# Mutating a minibinder against a Sinorhizobium 2'-5' RNA ligase family protein

The target is a 2'-5' RNA ligase family protein from Sinorhizobium.

Target sequence: MDQLSFGFDTRPAQVSTDLLYFAVLPEPAAAERLVETGRRLKKKYGLSCRLYPPGRLHVSLAGLGRFSGLPEVAVSAACRIGSRITASPFNVTFDRAASFRTGSSRALVMRCREGAGALQAIHRQIIGSLDCSSRPFEPHLTLFYDDYAVPGVHLEPITWTVRDIVLVHSLYGQGRHRHLRRWPLAPDLRRATGLLASLACAAGLVST

Starting binder: MEVEKIDTKDYVATIYRYEKKDGISYIISLHLKKSNKYRMAQYDKKNKKVFYALIKTDNKERKEIMDKLIEKAKKLK

Predicted complex (target, then binder):
């Protein structure tokens, strides 16, 4: 059973739930390097935790909620939110790791400097459609869960280009997840398209 | 299936009924008209548990509206 996806724990007292969230996924080569980074850190500190396979790695952008059975109306709302996201492709570089508390456990996460601002901007677009309190958003990618507090370290940088955003459905406690929808990021054609639309509208070539 | 809709000057509240394989669930959606923002919650009737989409708000009025809608959903069949 793949129990390591997205930091969901398998503690027996928890009710199985459906999670809905937006994420960025590493490109295959970056994902393999991230798994290898986790393997080296696990060995260095003598940990017995289970490593995530490359296909389970992600950077969470915004959680939309926990549900008991995933309702279609929630997926529809999420798809509308996702369709409003505007961003150009951008590089992210993950070059340091540290353990963070997550409830009653700890996660060893990778952090990024390059690309953090772009990830935060996408996060703000998503939560801007929700009636929720604003909180600091710190992009990270979980390598594994272990209660041992790994000291902060700098690592060989891992870089990739974020080219799309994914809506993910995860079955909490079962390690299963599905990619419900994917939105490619496009060059900032909105500025250029807006100028062309304004010029065409002034010339009478398009209706408003 | 939509089972309730309340359309006011400031918001539209909708309650949806969903039959899951192990019980009935209600989804409460609150759409704020001026800001075009959404708030959502789920009441799982079998387990008598409320799930909130995303993050709770500090806005007392909207919390009270959502709480009343959840109590209404608890009384539905």
């Amino acid at each position: 059973m793949d129990q390591l996806s997205f930091g969901f724990d398998t503690r027996p007292a928890q009710v199985s739930t459906d999670l809905l969230y937006f994420a960025v996924l590493p490109e295959p080569a970056a994902a393999e390097r991230l798994v290898e980074t986790g393997r080296r850190l696990k060995k260095k500190y003598g940990l017995s935790c289970r490593l995530y396979p490359p296909g389970r790695l992600h950077v969470s952008l915004a959680g939309l909620g926990r549900f008991s059975g995933l309702p279609e109306v929630a997926v529809s709302a999420a798809c509308r939110i996702g369709s409003r996201i505007t961003a150009s492709p951008f590089n992210v570089t993950f070059d340091r790791a540290a353990s963070f508390r997550t409830g009653s456990s700890r996660a060893l996460v990778m952090r990024c400097r390059e690309g953090a601002g772009a990830l935060q901007a996408i996060h703000r677009q998503i939560i801007g459609s929700l009636d929720c309190s604003s909180r600091p958003f710190e992009p990270h990618l979980t390598l594994f869960y272990d209660d041992y507090a790994v000291p902060g370290v700098h690592l060989e940088p891992i870089t990739w280009t974020v080219r799309d955003i994914v809506l993910v459905h995860s079955l909490y406690g079962q390690g299963r997840h599905r990619h419900l929808r994917r939105w490619p990021l496009a060059p900032d054609l909105r500025r250029a398209t807006g100028l062309l639309a304004s010029l065409a509208c002034a010339a009478g070539l398009v209706s408003t | 299936m939509e089972v309730e809709k309340i359309d006011t000057k400031d918001y539209v509240a909708t309650i949806y009924r969903y039959e899951k394989k192990d019980g009935i669930s209600y989804i409460i959606s609150l759409h704020l008209k001026k800001s075009n923002k959404y708030r959502m919650a789920q009441y799982d009737k079998k387990n008598k548990k409320v799930f909130y989409a995303l993050i709770k708000t500090d806005n007392k009025e909207r919390k009270e509206i959502m709480d009343k809608l959840i109590e209404k959903a608890k009384k539905l069949k």

All structures and binding outcomes here are computational predictions that no experiment has tested.

## T14E and I55R

Problem: Binder T14, on strand 2, has no lasting target contact, while loop residue I55 rests against target C132. What do T14E and I55R do?

Solution: The mutant outperforms the starting design in silico and becomes the baseline. R55 lies against target R135 despite their shared positive charge, and E14 finds no steady partner. These contacts do not readily explain the gain.

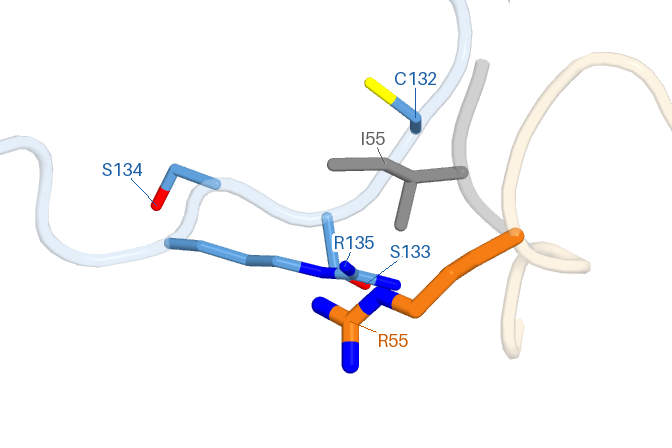
I55R near target C132 and R135, with the old side chain gray, the new one orange and target residues blue. Here and below, any dashes link polar atoms that lie close in one sampled model; the text follows the consensus of the predictions, so the two can differ.

## L32K and K37S

Problem: Binder L32, on strand 3, touches target D131, and K37, on strand 4, lies along target G128 to D131. How do L32K and K37S fare?

Solution: The modelled interaction gets much weaker, so the baseline stays. K32 loses hold of the target, and S37 reaches only target S129 and D131. Serine may be too short to cover this stretch, though either mutation could be responsible.

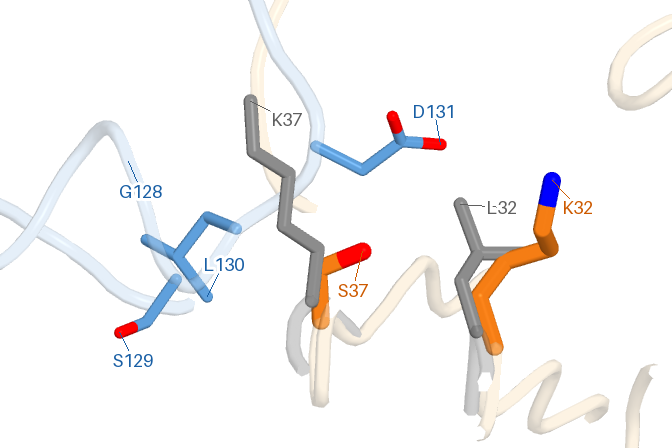
K37S and L32K beside target G128 to D131.

## K37W and R55L

Problem: Binder K37 spans target G128 to D131, where a helix ends, and binder R55 meets target R135. What follows from K37W and R55L?

Solution: This is a far poorer predicted binder and is dropped. W37 shifts to target I127, and L55 has no stable contact. The rigid indole may be unable to follow the surface as flexible lysine does, but its effect is not isolated.

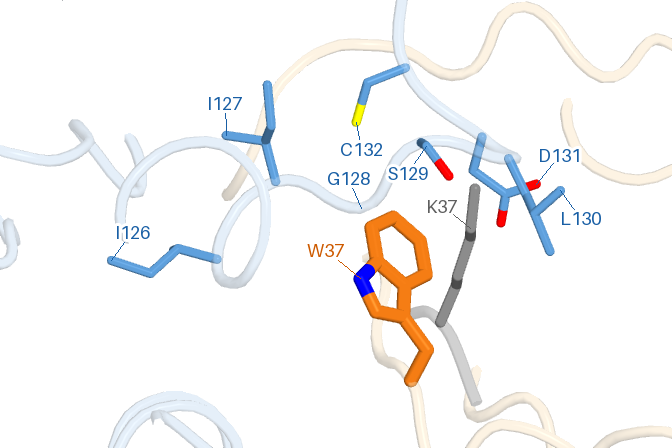
K37W with target I126 to C132.

## K34E, N36G, M40F and A53P

Problem: On binder strand 4, N36 hydrogen-bonds to target R84, and M40 touches target F67, V73 and A74. In the binder's loops, K34 has no steady partner and A53 meets target F67. What happens with K34E, N36G, M40F and A53P?

Solution: Together they are predicted to stabilize the complex, and all four enter the baseline. F40 nestles against target L64, F67 and A74. P53 lies along target G65 to F67, pairing backbones with R66. E34 stays free, and G36 grazes target S129. An aromatic ring in the hydrophobic patch and a proline-stiffened loop are plausible contributors.

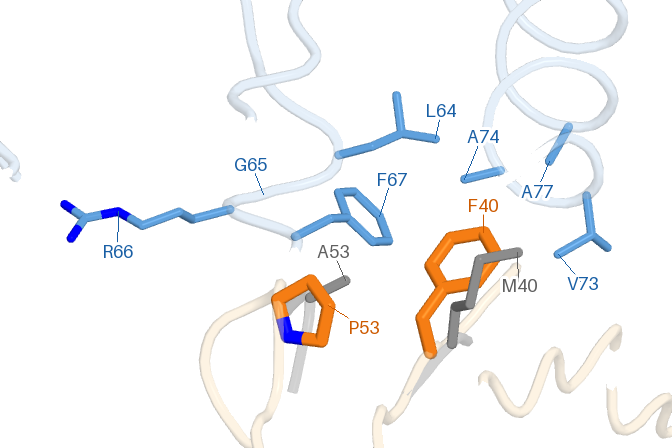
M40F and A53P among target L64 to F67 and A74.

## R55D and T57H

Problem: In the binder loop, R55 sits against the like-charged target R135, and T57 brushes target D131 to S133. What comes of R55D and T57H?

Solution: The mutant underperforms in silico and is set aside. D55 forms a salt bridge with target R135, and H57 leans on target D131 and C132. These seemingly favorable contacts leave the decline unexplained: pairing opposite charges does not guarantee a gain.

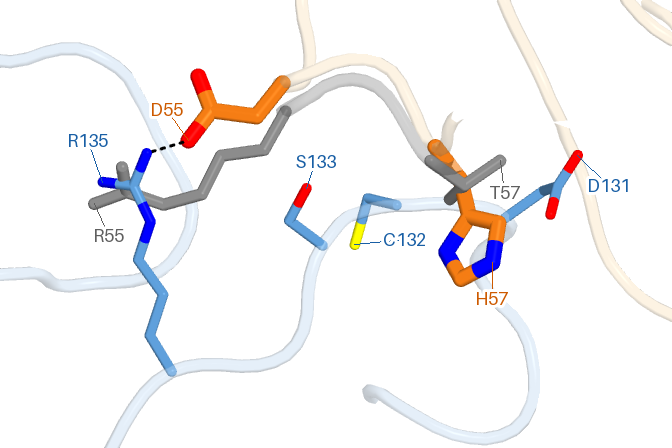
R55D and T57H near target D131, C132 and R135.

## S29W and R55Q

Problem: Binder S29, on strand 3, contacts target V73, while binder R55 contacts target R135. How does the complex respond to S29W and R55Q?

Solution: It is predicted to be strongly destabilized, and neither mutation is kept. W29 still meets target V73, Q55 only skims the target loop, and binder P53 loses its backbone bond to target R66. Tryptophan's bulk may displace the binder, although glutamine could also contribute.

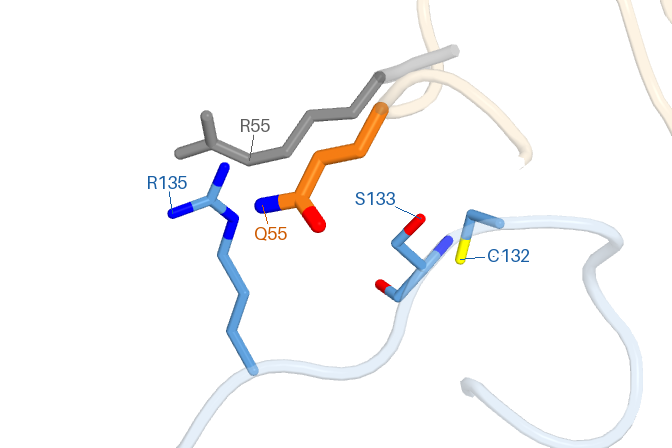
R55Q beside target C132, S133 and R135.

## E14D and F40L

Problem: Binder E14 grazes target V73, and binder F40 sits against target L64, F67 and A74. What is the effect of E14D and F40L?

Solution: Predicted binding is much poorer, leaving the baseline in place. D14 has no steady contact, L40 retains only target F67, and the backbone bond to target R66 disappears. Leucine probably underfills the hydrophobic patch.

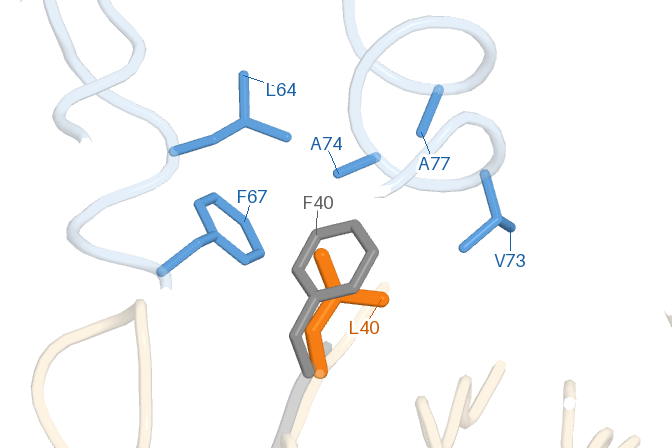
F40L facing target L64, F67 and A74.

## Y16E and I27T

Problem: Binder Y16, on strand 2, touches target V73, and I27, on strand 3, touches target P71 and V73. Where do Y16E and I27T lead?

Solution: The mutant is a better predicted binder and becomes the baseline. T27 keeps isoleucine's partners. E16 lies along target P71 to V73 and hydrogen-bonds to the backbone of target E72 and V73. A carboxylate suits the exposed amides at the start of a helix, which may offset repulsion from target E72, but the gain belongs to the two mutations together.

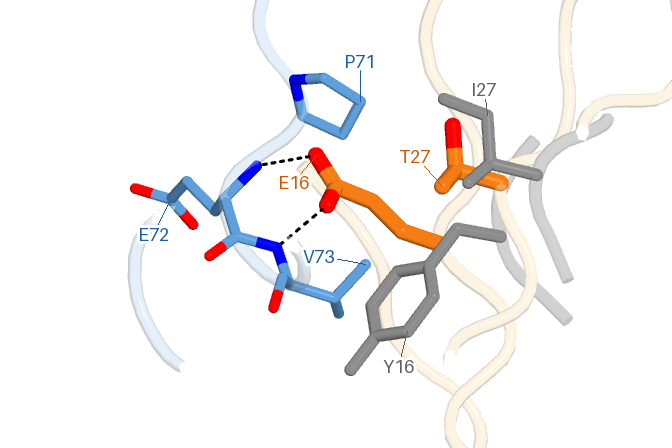
Y16E and I27T at target P71, E72 and V73.

## G36K and R62H

Problem: Binder G36 lightly contacts target R84 and S129, while R62, on the binder helix, forms a salt bridge with target D131. Do G36K and R62H change things?

Solution: The modelled interaction is about as strong as before, and the baseline stands. K36 remains peripheral, and H62 hydrogen-bonds to target D131, perhaps compensating for the salt bridge.

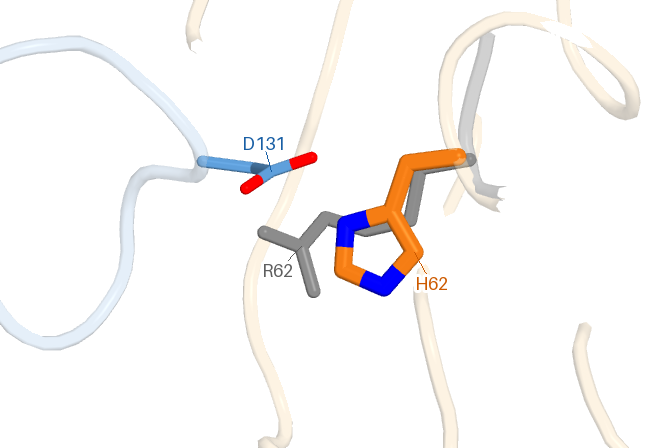
R62H next to target D131.

## E16F and R62H

Problem: Binder E16 bonds to the backbone of target E72 and V73, and binder R62 pairs with target D131. What about E16F with R62H?

Solution: The mutant roughly ties in silico and is not adopted. F16 touches only target V73, while H62 again bonds to target D131. Binder Y18 picks up a backbone bond to target E72, possibly replacing part of glutamate's role.

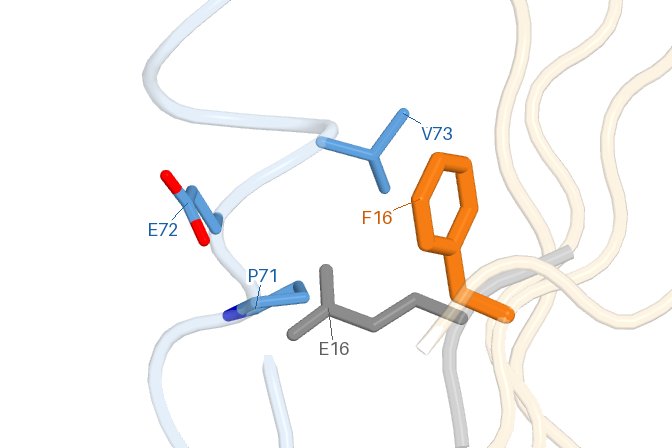
E16F beside target P71 to V73.

## Y38V and R55F

Problem: Binder Y38, on strand 4, rests on target A77 and I81 and pairs backbones with target S129 and D131. In this baseline, R55 touches target G7 and bonds to the backbone of target S133. How do Y38V and R55F perform?

Solution: The modelled interaction gets weaker, so both are discarded. V38 preserves the backbone pairing but loses target A77 and I81, while F55 moves to target D9. Valine's short reach and the lost loop bond may both matter.

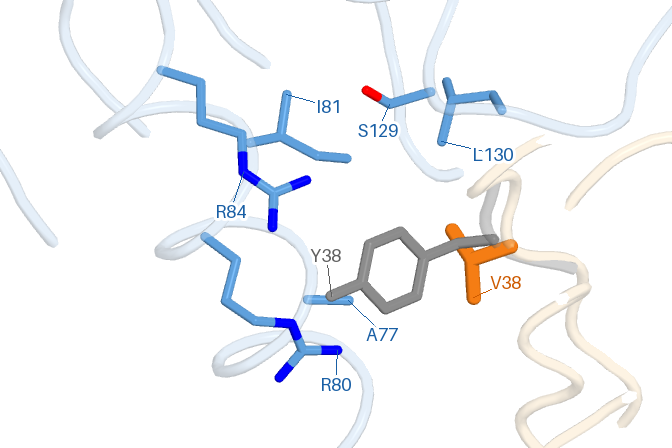
Y38V near target A77, I81 and S129.

## T27I, F51I, P53A and R55N

Problem: Binder T27 contacts target P71 and V73, and F51, on strand 5, contacts target V15. Binder P53 follows target G65 to F67, and R55 meets target G7 and S133. What do T27I, F51I, P53A and R55N yield?

Solution: They yield a much poorer predicted binder, which is dropped. I27 and A53 keep the same partners, but I51 loses target V15, and N55 merely brushes target C132 and R135. The lost contacts may contribute, as may a more flexible loop without proline.

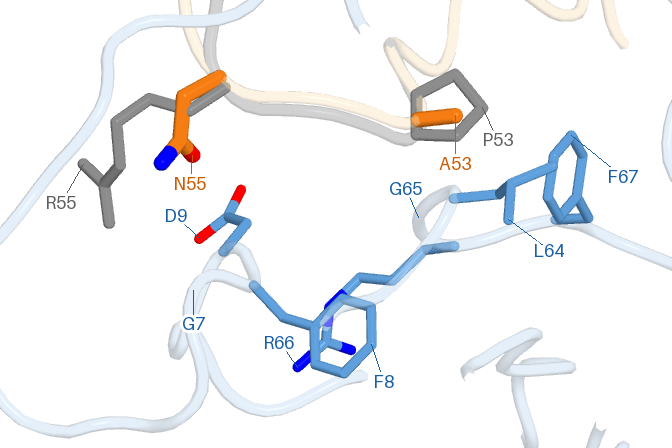
P53A and R55N with target G7 to D9 and L64 to F67.

## E16K and T57K

Problem: Binder E16 bonds to the target helix at E72 and V73, and binder T57 touches target D131 and C132. What results from E16K and T57K?

Solution: The mutant underperforms badly in silico, and the baseline holds. The binder cannot be placed reliably, so its contacts are unknown. Lysine might be a poor match for the amides at the helix start, but that is conjecture.

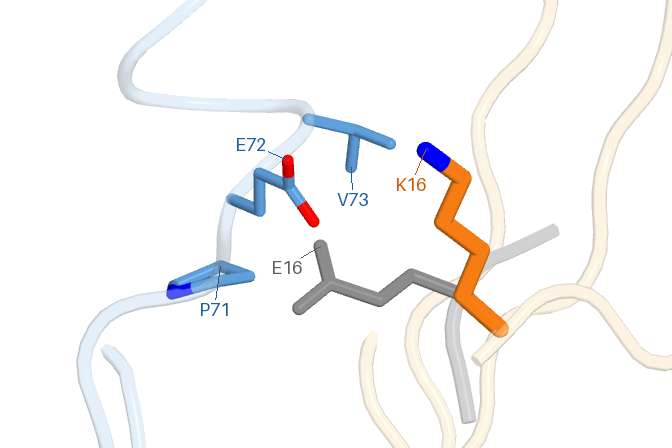
E16K with target P71, E72 and V73.

## E14D and R39Q

Problem: Binder E14 touches target V73, and R39, on strand 4, makes a salt bridge with target D131. How does a mutant with E14D and R39Q compare?

Solution: Predicted binding hardly changes, and the baseline is retained. D14 still touches target V73. Q39 bonds to the backbone of target D131, and binder T57 also gains a hydrogen bond to that residue, so neutral groups may substitute for the charge pair.

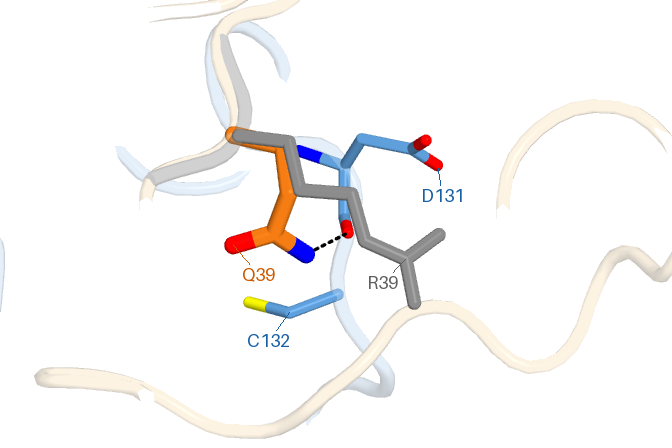
R39Q near target D131 and C132.

## T27Y, K37Y, F40V and K56H

Problem: Binder T27 meets target P71 and V73, and K37 follows target G128 to D131. Binder F40 covers target L64, F67, A74 and A77, while loop residue K56 grazes target S133. What happens with T27Y, K37Y, F40V and K56H?

Solution: The set is predicted to destabilize the complex greatly and is rejected. Y27 touches target F67 and P71, and H56 reaches target D131. However, Y37 keeps only target G128 and S129, V40 scarcely reaches its patch, and binder Y38 loses a backbone bond. A loosened strand 4 is a likely cause.

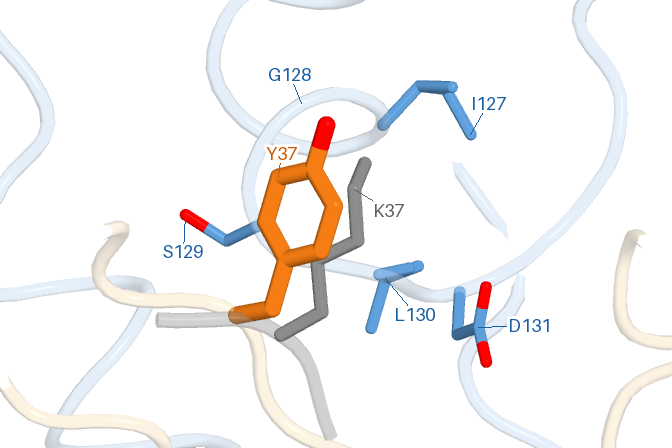
K37Y along target I127 to D131.

## E14V and G36D

Problem: Binder E14 rests against target V73, and G36 just reaches target R84 and S129. What do E14V and G36D bring?

Solution: The mutant performs about equally in silico, so nothing is carried forward. V14 keeps target V73, and D36 forms a salt bridge with target R84. Binder R39 loses its bridge to target D131, which may cancel any benefit.

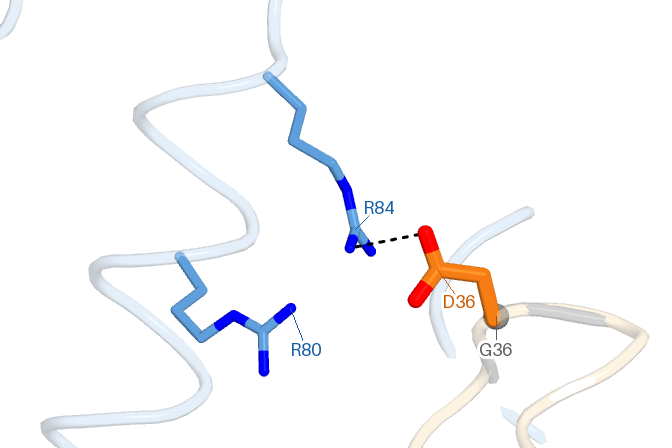
G36D beside target R80 and R84.

## E16K, P53F, R55Q and K56N

Problem: Binder E16 bonds to target E72 and V73, P53 to target R66, and R55 to target S133, which binder K56 grazes. How do E16K, P53F, R55Q and K56N fare?

Solution: The modelled interaction weakens sharply, and the baseline stays. K16 only skims target V73, and Q55 has no steady partner. F53 contacts target L64, F67 and A74, while N56 bonds to target S133. Losing the bonds to both the target helix and strand may outweigh these additions.

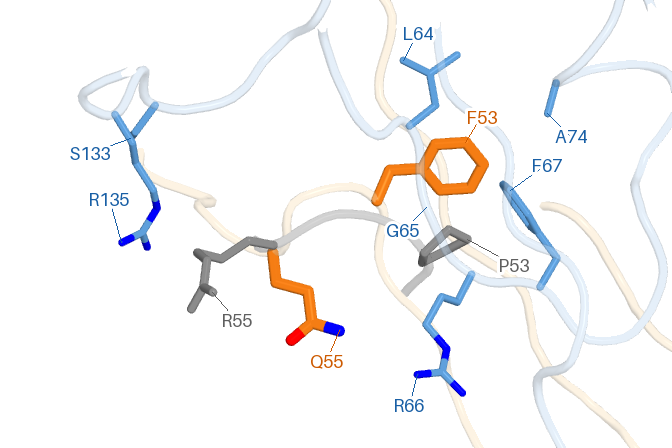
P53F and R55Q with target L64 to F67, A74, S133 and R135.

## G36T and R55T

Problem: Binder G36 brushes target R84 and S129, while R55 touches target G7 and pairs backbones with target S133. What is the outcome of G36T and R55T?

Solution: Predicted binding is essentially level, and the baseline remains. T36 stays marginal, and T55 lightly contacts target D9 and D131 to S133. Arginine therefore appears replaceable, perhaps helped by a new hydrogen bond from binder T57 to target D131.

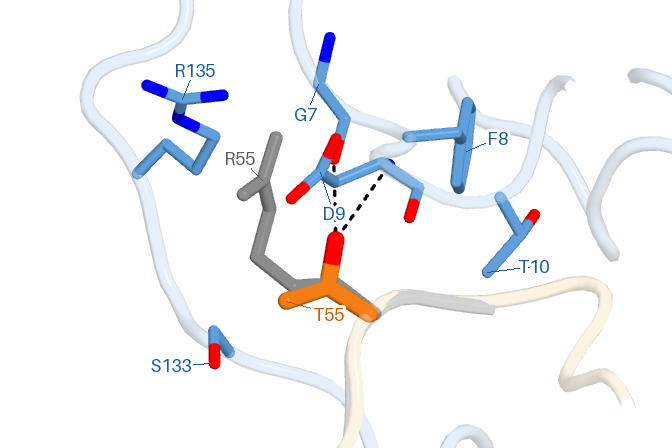
R55T near target G7 to T10, S133 and R135.

## The resulting design

The best design carries T14E, Y16E, I27T, K34E, N36G, M40F, A53P and I55R. It far outperforms the start in silico, with a confidently modelled interface.

Final binder: MEVEKIDTKDYVAEIERYEKKDGISYTISLHLKESGKYRFAQYDKKNKKVFYPLRKTDNKERKEIMDKLIEKAKKLK

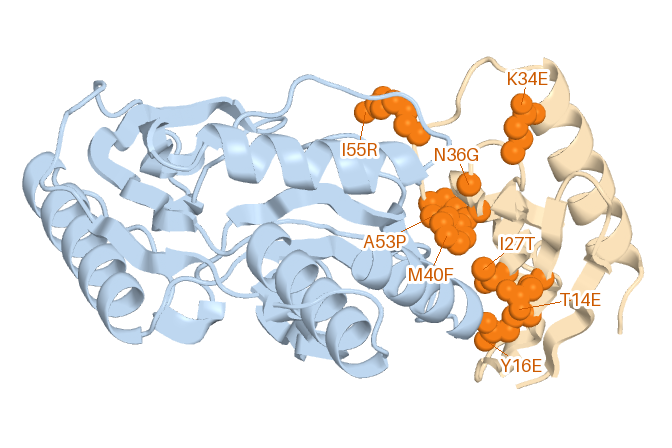
The whole final complex, with the target pale blue, the binder pale orange and side chains that differ from the start as orange spheres.

## What does this target want from a binder?

Because mutations come in groups, preferences at single positions are inferences. The predictions favor large aromatics on binder strand 4: F40 against target L64, F67, A74 and A77, and Y38 against target A77 and I81, with backbone bonds to target S129 and D131. They also favor a long, flexible K37 along target G128 to D131, and P53 beside the target strand at R66. Near target P71 to V73, binder E16 with T27 does well, though F16 is tolerated.

Binder positions 14 and 36 accept varied side chains, and hydrogen bonds can apparently replace the salt bridges at 39 and 62. Arginine or threonine suits position 55. The predictions argue against smaller aliphatic residues at 38 or 40, serine or bulky aromatics at 37, and lysine at 16. An added salt bridge is not enough reason to expect tighter binding.